Mutations in a 72-residue minibinder against the protease Prp

The target is the ribosomal processing cysteine protease Prp from a Bacillota bacterium.

Target sequence: MTMIRIELYRTLHGEIKGFLVKGHAGMAEKGRDIVCAAVSVLTQTVVLGLTQYLGLQPEVKRKKGYLSCLLTQQEHREEVRAIFETMALGLKDIVGQYPDFVQMEEHRR

Starting binder sequence: MSIFKEMFKTNVKTLKKNVKPKNRKKIKEIAKSPKAKAIIAKADSGDSKGKIAAIKFMMKVVKEVLKAEKNS

Computed backbone of the complex, before any changes:
């Protein structure tokens, strides 16, 4: 059974600059498919917001069960903060409701 | 192109595919609601506040779907 793992990357000043999600081993269990879908929808929506709404070019890596997104250049726009923090609140809520399927760690550097 | 309409449609399809059948009707009703249509139309018209609202609304939809699944 594969736990969905979320890594949230913050600057030393507390601003989110990226995330990584890696997850299920391709095995469906009751209740896990919707959690995977929810995490995917939240994180993909952020990538779309950064790229299509704000015109930014984060480093994005996608493959089955894996998504990472990192702003490699300093970006301090309020819209970036709003998008990322809204995602983080949604992900924290998912972790709180489904701790057996999802874990999240925050990293500063 | 209607970027936010297509995003919403794709995300709704993903959520519906992964919920219990009894919750699919609720997701469809949320997706067809006047509120959802107005938010998506404003975002696709190029309004910046509308684009942020559409992103936030999509995240709220995810929260509602998970609540329905947990309660059923």
């Amino acid at each position: 059974m594969t736990m969905i793992r979320i890594e949230l990357y913050r600057t030393l000043h507390g601003e989110i600059k990226g995330f990584l999600v890696k997850g299920h081993a391709g095995m469906a269990e009751k209740g896990r498919d919707i959690v995977c879908a929810a995490v995917s929808v939240l994180t993909q929506t952020v990538v779309l917001g950064l790229t299509q709404y704000l015109g930014l070019q984060p480093e994005v890596k996608r493959k089955k069960g894996y998504l990472s997104c990192l702003l490699t250049q300093q970006e301090h726009r309020e819209e970036v903060r709003a998008i990322f923090e809204t995602m983080a609140l949604g992900l924290k809520d998912i972790v709180g409701q489904y701790p057996d399927f999802v874990q999240m760690e925050e990293h500063r550097r | 192109m209607s970027i936010f309409k297509e995003m919403f449609k794709t995300n709704v399809k993903t959520l519906k595919k992964n919920v219990k059948p009894k919750n699919r009707k609720k997701i469809k009703e949320i997706a067809k609601s006047p509120k959802a249509k107005a938010i998506i139309a404003k975002a696709d018209s190029g309004d910046s506040k509308g684009k942020i609202a559409a992103i936030k609304f999509m995240m709220k939809v995810v929260k509602e779907v998970l609540k329905a699944e947990k309660n059923s």

All structures and binding effects described here are computed predictions, not measurements.

If L66W is tested, it should come out far behind the starting design, the first incumbent. Binder Leu66, in helix 4, rests against target Ala38 and Ile94, whereas the tryptophan variant cannot be placed reliably on the target. The indole ring is probably too large for a site that accommodates leucine. Leu66 is kept.

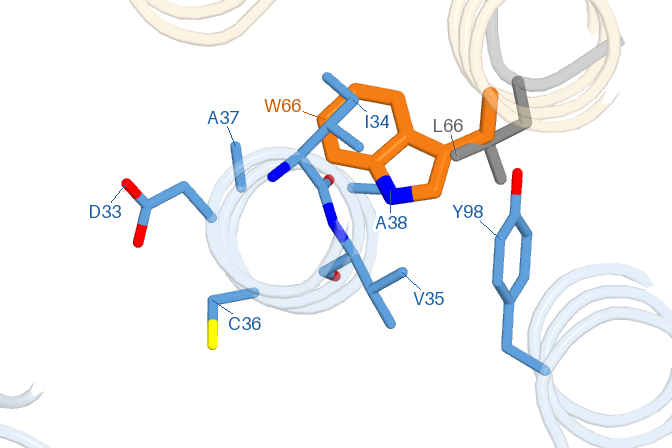
L66W laid onto the earlier design's pose near target Ile34, Ala38 and Tyr98, with the old side chain gray, the new one orange and target residues blue. Only one of the repeated predictions is pictured each time, with dashes for its possible hydrogen bonds; some don't hold up in repeat predictions, and the text doesn't count them.

The predicted consequence of I52L for complex formation is a large gain. Binder residue 52, in helix 4, lies against target Tyr53 both before and after, so the contacts alone do not explain the difference. Leucine branches farther from the backbone than isoleucine, which may suit the helix and fit the aromatic ring better. This variant becomes the incumbent.

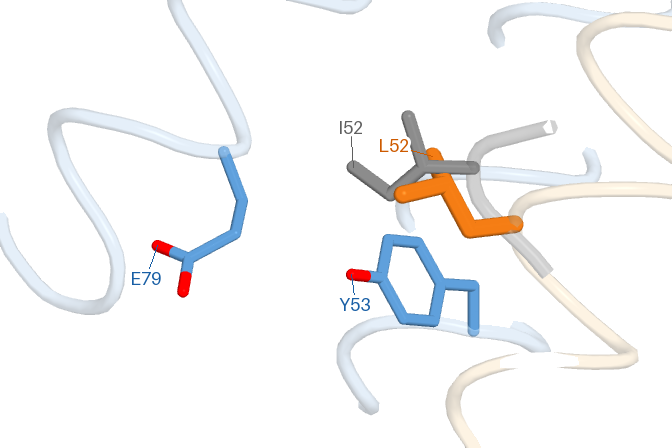
I52L with target Tyr53 and Glu79.

With I3M, the binder likely ranks below the incumbent. Isoleucine and methionine at this helix 1 position both touch target Gln52. The more flexible methionine gains no new partner and may simply be costlier to hold in place. Ile3 stays.

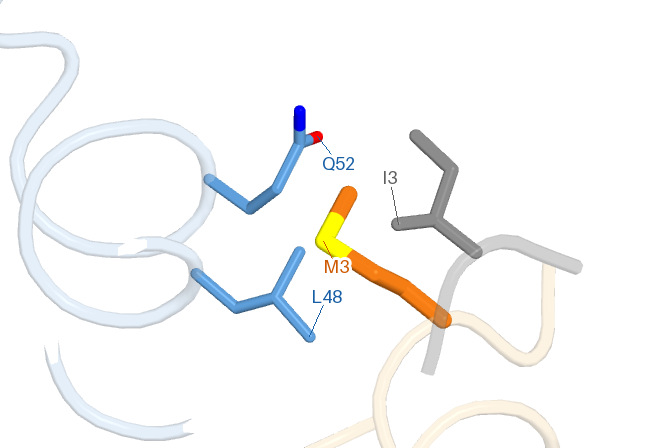
I3M beside target Leu48 and Gln52.

E69K is expected to weaken the complex greatly. Binder Glu69, near the end of helix 4, only grazes target Ile34, yet the lysine variant has no dependable binding pose. So slight a contact does not account for the loss, although the charge reversal could disturb the electrostatics of an already lysine-rich binder. The mutation is dropped.

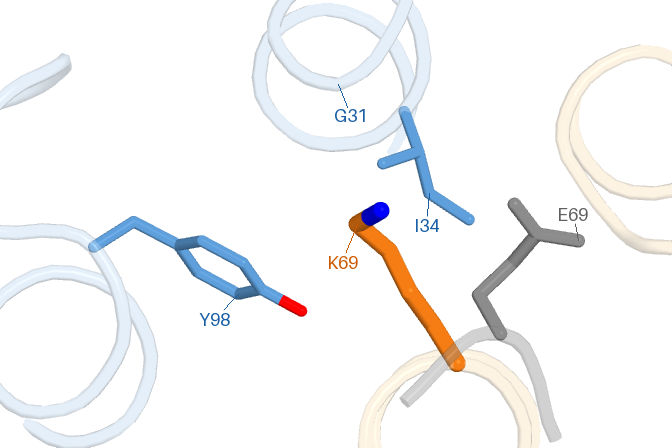
E69K with target Gly31, Ile34 and Tyr98.

The I55L variant, set against the incumbent, is predicted to be a weaker binder. Either side chain at this helix 4 position meets target Thr45, Gly49 and Tyr53. With the partners unchanged, the cause may be shape, isoleucine fitting more closely over the shallow surface at the glycine. The binder retains Ile55.

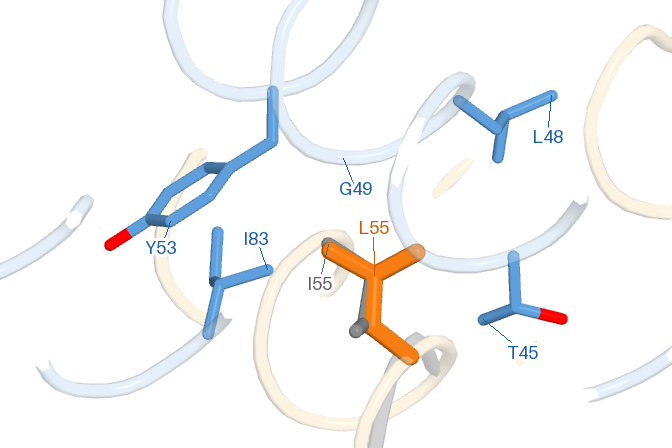
I55L among target Thr45, Leu48, Gly49, Tyr53 and Ile83.

Swapping in V19I should leave a much weaker binder. Binder residue 19, in the loop after helix 1, contacts target Ile34 as either valine or isoleucine. The added methyl group may crowd the loop, but the contacts offer no clear reason for a loss this large. Val19 is kept.

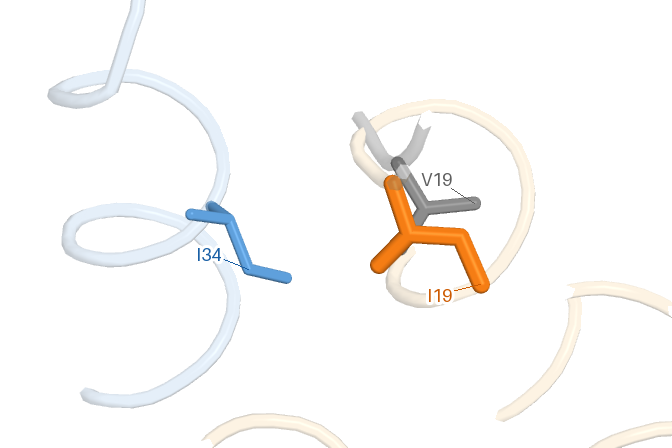
V19I next to target Ile34.

If K51R is tested, it should fall behind the incumbent. Like lysine, arginine at this helix 4 position donates a hydrogen bond to the backbone of target Gln52 and leans on Tyr53. Elsewhere, binder Ile3 gains contact with target Leu48, and binder Ile55 with target Ile83. These additions leave the decline unexplained, and Lys51 stays.

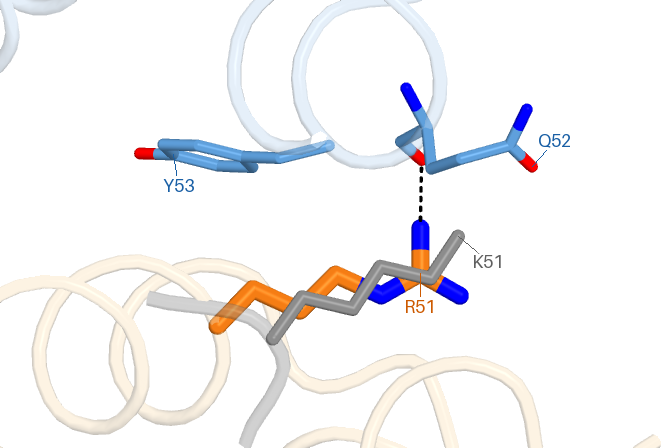
K51R with target Gln52 and Tyr53.

For L15S+M58L, the computed effect on complex formation is a large loss. In the incumbent, Leu15 of helix 1 covers target Ala37 and Val41, while Met58 of helix 4 covers target Thr45 and Leu48. The variant yields no trustworthy pose. Serine removes hydrophobic surface and leucine shortens the reach of residue 58, so either could be responsible. Neither is carried forward.

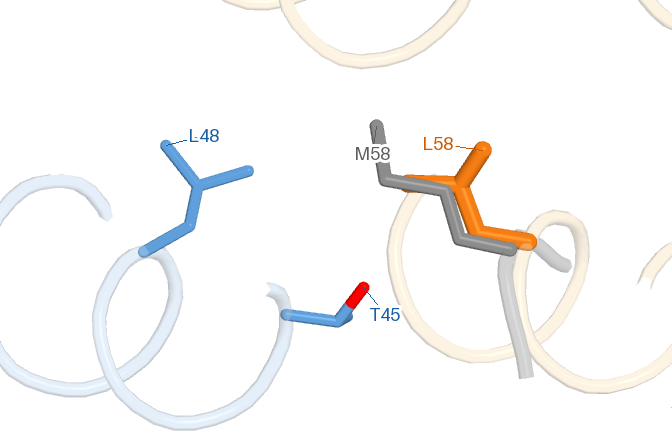
M58L, with the variant laid onto the earlier design's pose, near target Thr45 and Leu48.

With V62T, the binder likely ranks alongside the incumbent. Threonine preserves the contacts of this helix 4 position with target Ala38, Val41 and Leu42, presumably because it is shaped much like valine. Binder Thr14, Met59 and Leu66 also pick up target Val41, Val46 and Ile34, respectively, without net benefit. Val62 is retained.

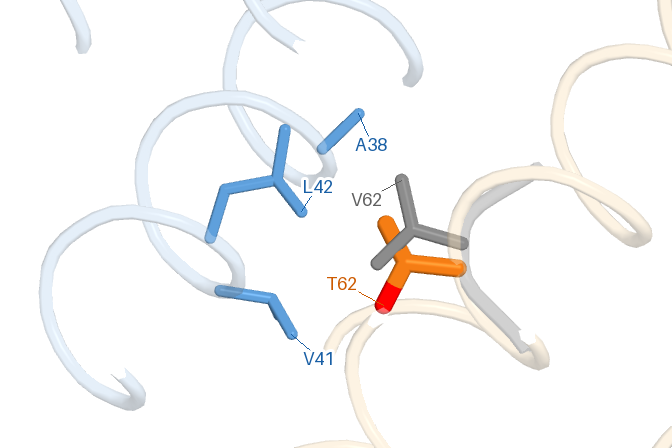
V62T facing target Ala38, Val41 and Leu42.

I55H+M59W is expected to weaken the complex severely. In helix 4, binder Ile55 touches target Thr45, Gly49 and Tyr53, whereas histidine touches Thr45 and Ile83 and hydrogen bonds to the Thr45 backbone. Binder Met59 lies among target Leu42, Thr45, Thr86 and Met87; tryptophan keeps only Leu42 of these and reaches Leu89 and Gly90.

Binder Met7 gains target Thr45, but binder Phe4 leaves target Leu48, binder Leu52 leaves target Tyr53, and binder Lys51 loses its hydrogen bond. This suggests that the rings displace the binder across the interface, though their separate effects are unknown. The incumbent stands.

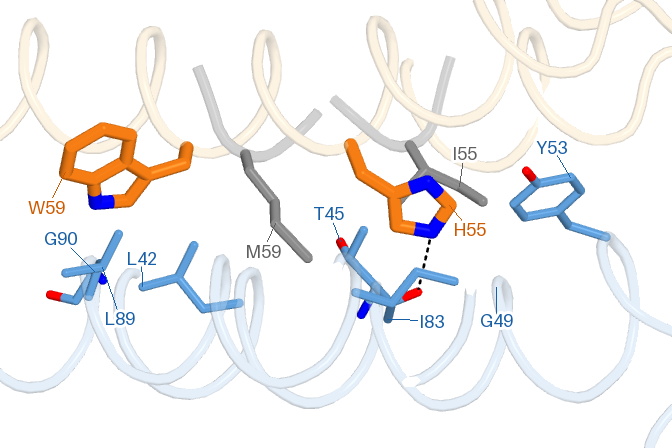
I55H+M59W with target Leu42, Thr45, Tyr53, Ile83, Leu89 and Gly90.

Set against the incumbent, the L52R+I55T variant is modelled as a far weaker binder. Binder Leu52 and Ile55 both bear on target Tyr53, with Ile55 also covering target Thr45 and Gly49, and no reliable complex emerges once they are replaced. A charged and a small polar side chain probably deprive this stretch of helix 4 of hydrophobic packing. Both are discarded.

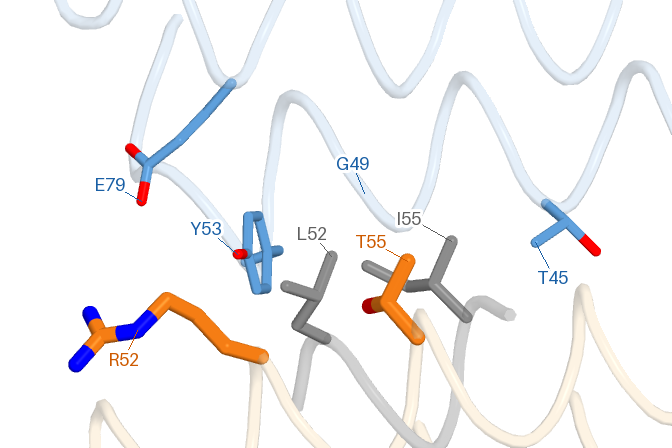
L52R+I55T near target Thr45, Gly49, Tyr53 and Glu79.

Swapping in F4Y+S48G should leave an equally good binder. In helix 1, binder Phe4 touches target Leu48 and Gln52; tyrosine keeps Leu48 and forms a hydrogen bond to the backbone of target Tyr53. Binder residue 48, in helix 4, only brushes Tyr53 as serine or glycine. The bond from binder Lys51 to target Gln52 disappears, perhaps offsetting the new one. The pair is not adopted.

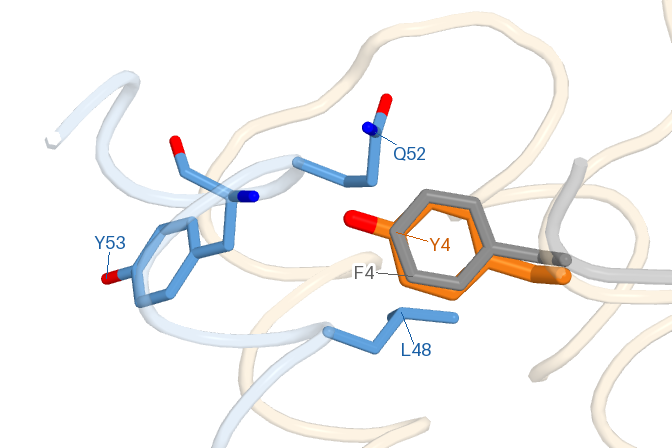
F4Y beside target Leu48, Gln52 and Tyr53.

If N11W+L52I is tested, it should finish far behind the incumbent. Binder Asn11, in helix 1, sits against target Val41 and hydrogen bonds to Thr45, while binder Leu52 contacts target Tyr53. The variant's placement on the target is uncertain. L52I undoes the earlier favorable mutation, so the loss cannot be assigned to tryptophan alone, although its bulk may be hard to accommodate. The incumbent is unchanged.

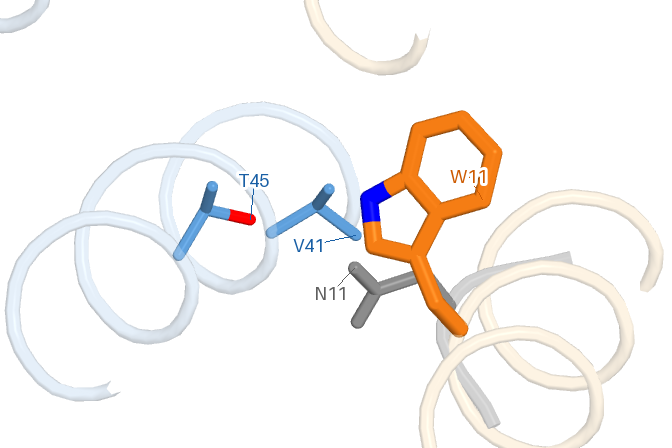
N11W, with the variant laid onto the earlier design's pose, near target Val41 and Thr45.

The predicted consequence of S48K for complex formation is a gain. Where binder Ser48 scarcely reaches target Tyr53, lysine packs against it, plausibly because its long aliphatic stem and positive charge both suit an aromatic ring. Binder Thr14 also gains target Val41, and binder Met59 gains target Val46. S48K joins I52L in the new incumbent.

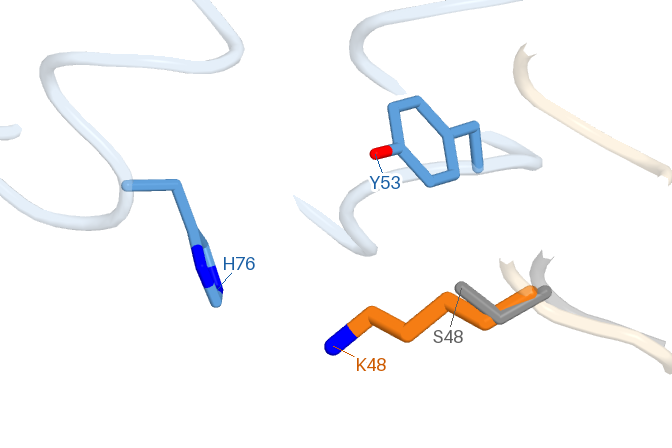
S48K with target Tyr53 and His76.

With N18S+K56F, the binder likely ranks above the incumbent. At the end of helix 1, binder Asn18 touches target Asp33, Ile34 and Ala37, and serine gives up Ala37. In helix 4, binder Lys56 has no lasting contact with the target, whereas phenylalanine settles onto target Ala82, Ile83 and Thr86. Covering this largely nonpolar patch is a plausible source of the gain, but neither mutation is tested alone.

Elsewhere, binder Ile55 exchanges target Tyr53 for Leu48, and binder Val19 loses target Ile34. Binder Leu66 picks up Ile34 and hydrogen bonds through its backbone to target Gln97. Both mutations are carried forward.

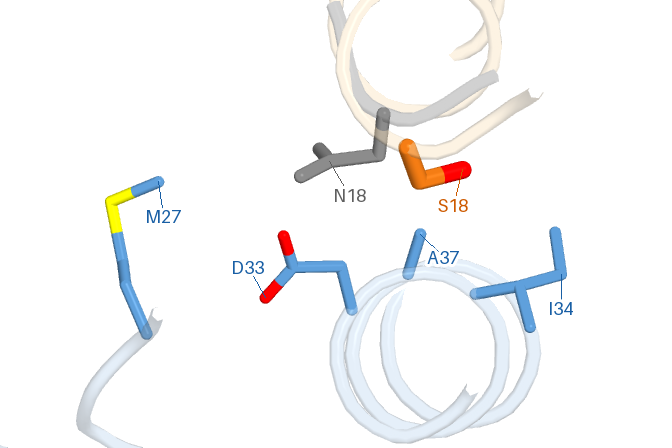
N18S near target Met27, Asp33, Ile34 and Ala37.

K48L is expected to weaken the complex sharply. Binder Lys48 lies on target Tyr53, but leucine contacts target Leu54 instead. Binder Phe4 loses target Leu48 and Gln52, and binder Asn11 loses its bond to target Thr45. Meanwhile binder Met7 and Leu52 reach target Thr45 and Glu79, respectively, and binder Ser18 bonds to the backbone of target Asp33. Such widespread changes suggest a shift into a less favorable position. Lys48 stays.

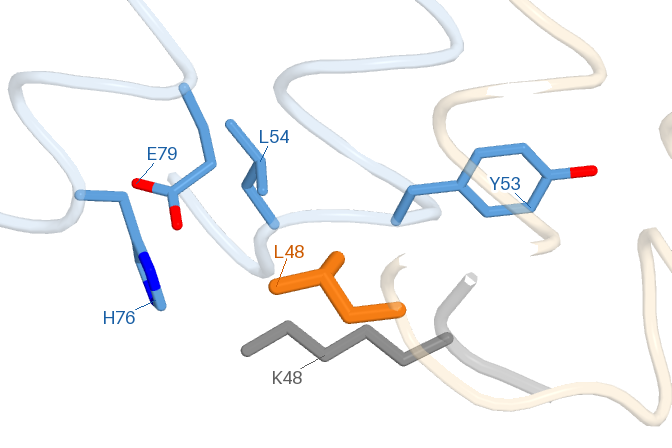
K48L among target Tyr53, Leu54, His76 and Glu79.

The L15Y variant, set against the incumbent, is predicted to be an equivalent binder. Tyrosine at this helix 1 position keeps target Val41 but not Ala37. Binder Val19 and Val65 gain target Ile34, while the hydrogen bonds from binder Asn11 and Leu66 vanish, as does the contact of binder Lys70 with target Gln97. The gains and losses may roughly cancel, and Leu15 is kept.

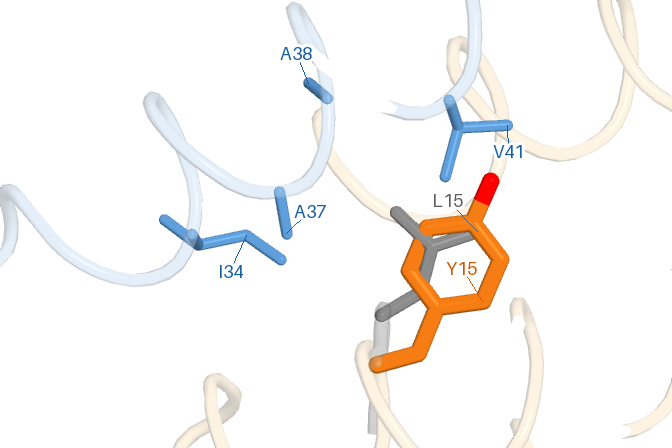
L15Y facing target Ile34, Ala37, Ala38 and Val41.

Swapping in I40F should leave binding about as strong as before. Binder residue 40, in helix 3, makes no sustained contact with the target in either form. The hydrogen bond between binder Asn11 and target Thr45 again disappears without evident cost, suggesting that it is dispensable. The mutation is not retained.

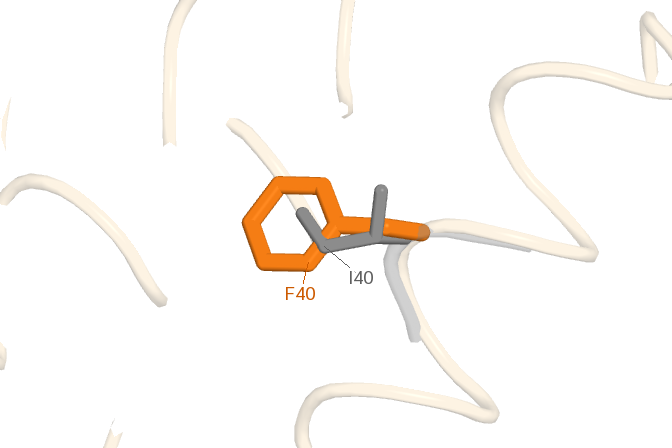
I40F, with no target residue close enough to be drawn.

If S18T is tested, it should come out level with the incumbent. Serine and threonine at this helix 1 position both touch target Asp33 and Ile34, so the extra methyl group appears to be tolerated without adding anything useful. Ser18 remains.

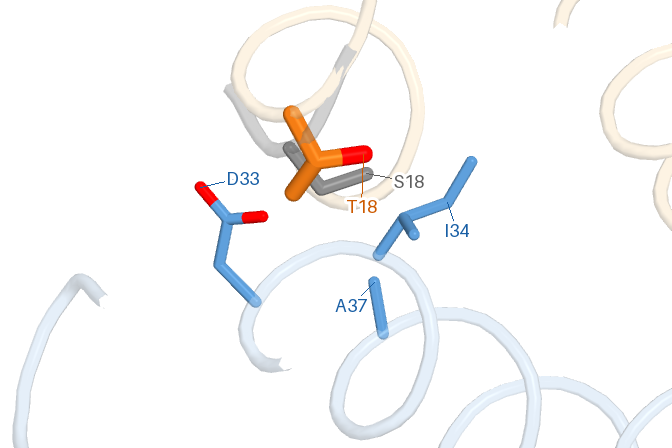
S18T beside target Asp33, Ile34 and Ala37.

The best design overall is N18S+S48K+I52L+K56F. It is predicted to bind far better than the starting design, and its interface is modelled with confidence.

Final binder sequence: MSIFKEMFKTNVKTLKKSVKPKNRKKIKEIAKSPKAKAIIAKADSGDKKGKLAAIFFMMKVVKEVLKAEKNS

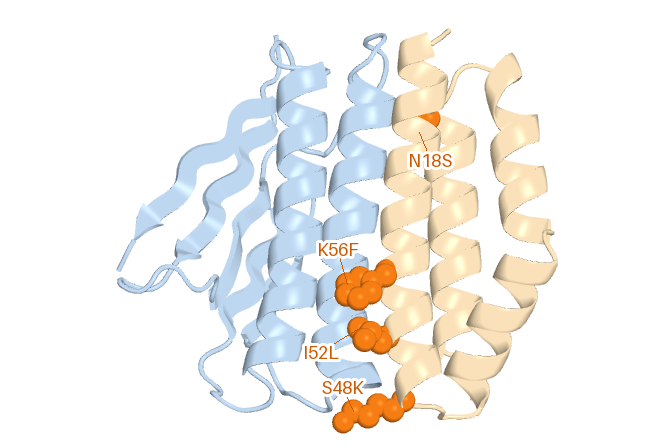
The whole final complex, with the target pale blue, the binder pale orange and the side chains that differ from the start as orange spheres.

Against Prp, the predictions favor a binder that lays helices 1 and 4 across a mostly nonpolar helical surface. Around target Tyr53, they prefer lysine at binder positions 48 and 51 and leucine at 52. Farther along helix 4, they favor Ile55 and Met58 over target Thr45 and Leu48, flexible Met59 reaching target Leu42 and Met87, a valine-sized residue at 62, and Leu66 against target Ala38 and Ile94. Binder Phe56, introduced together with Ser18, extends the interface to target Ala82, Ile83 and Thr86. Helix 1 contributes Ile3, Phe4, Met7, Asn11 and Thr14, and accepts leucine or tyrosine at 15 and serine or threonine at 18.

The predictions disfavor tryptophan at binder position 66, rings at 55 and 59 together, polar residues at 52 and 55 together, leucine at 48 and charge reversal at 69. They also argue against assuming that similar side chains are interchangeable, since I3M, V19I, K51R and I55L all keep their target partners yet are expected to weaken binding.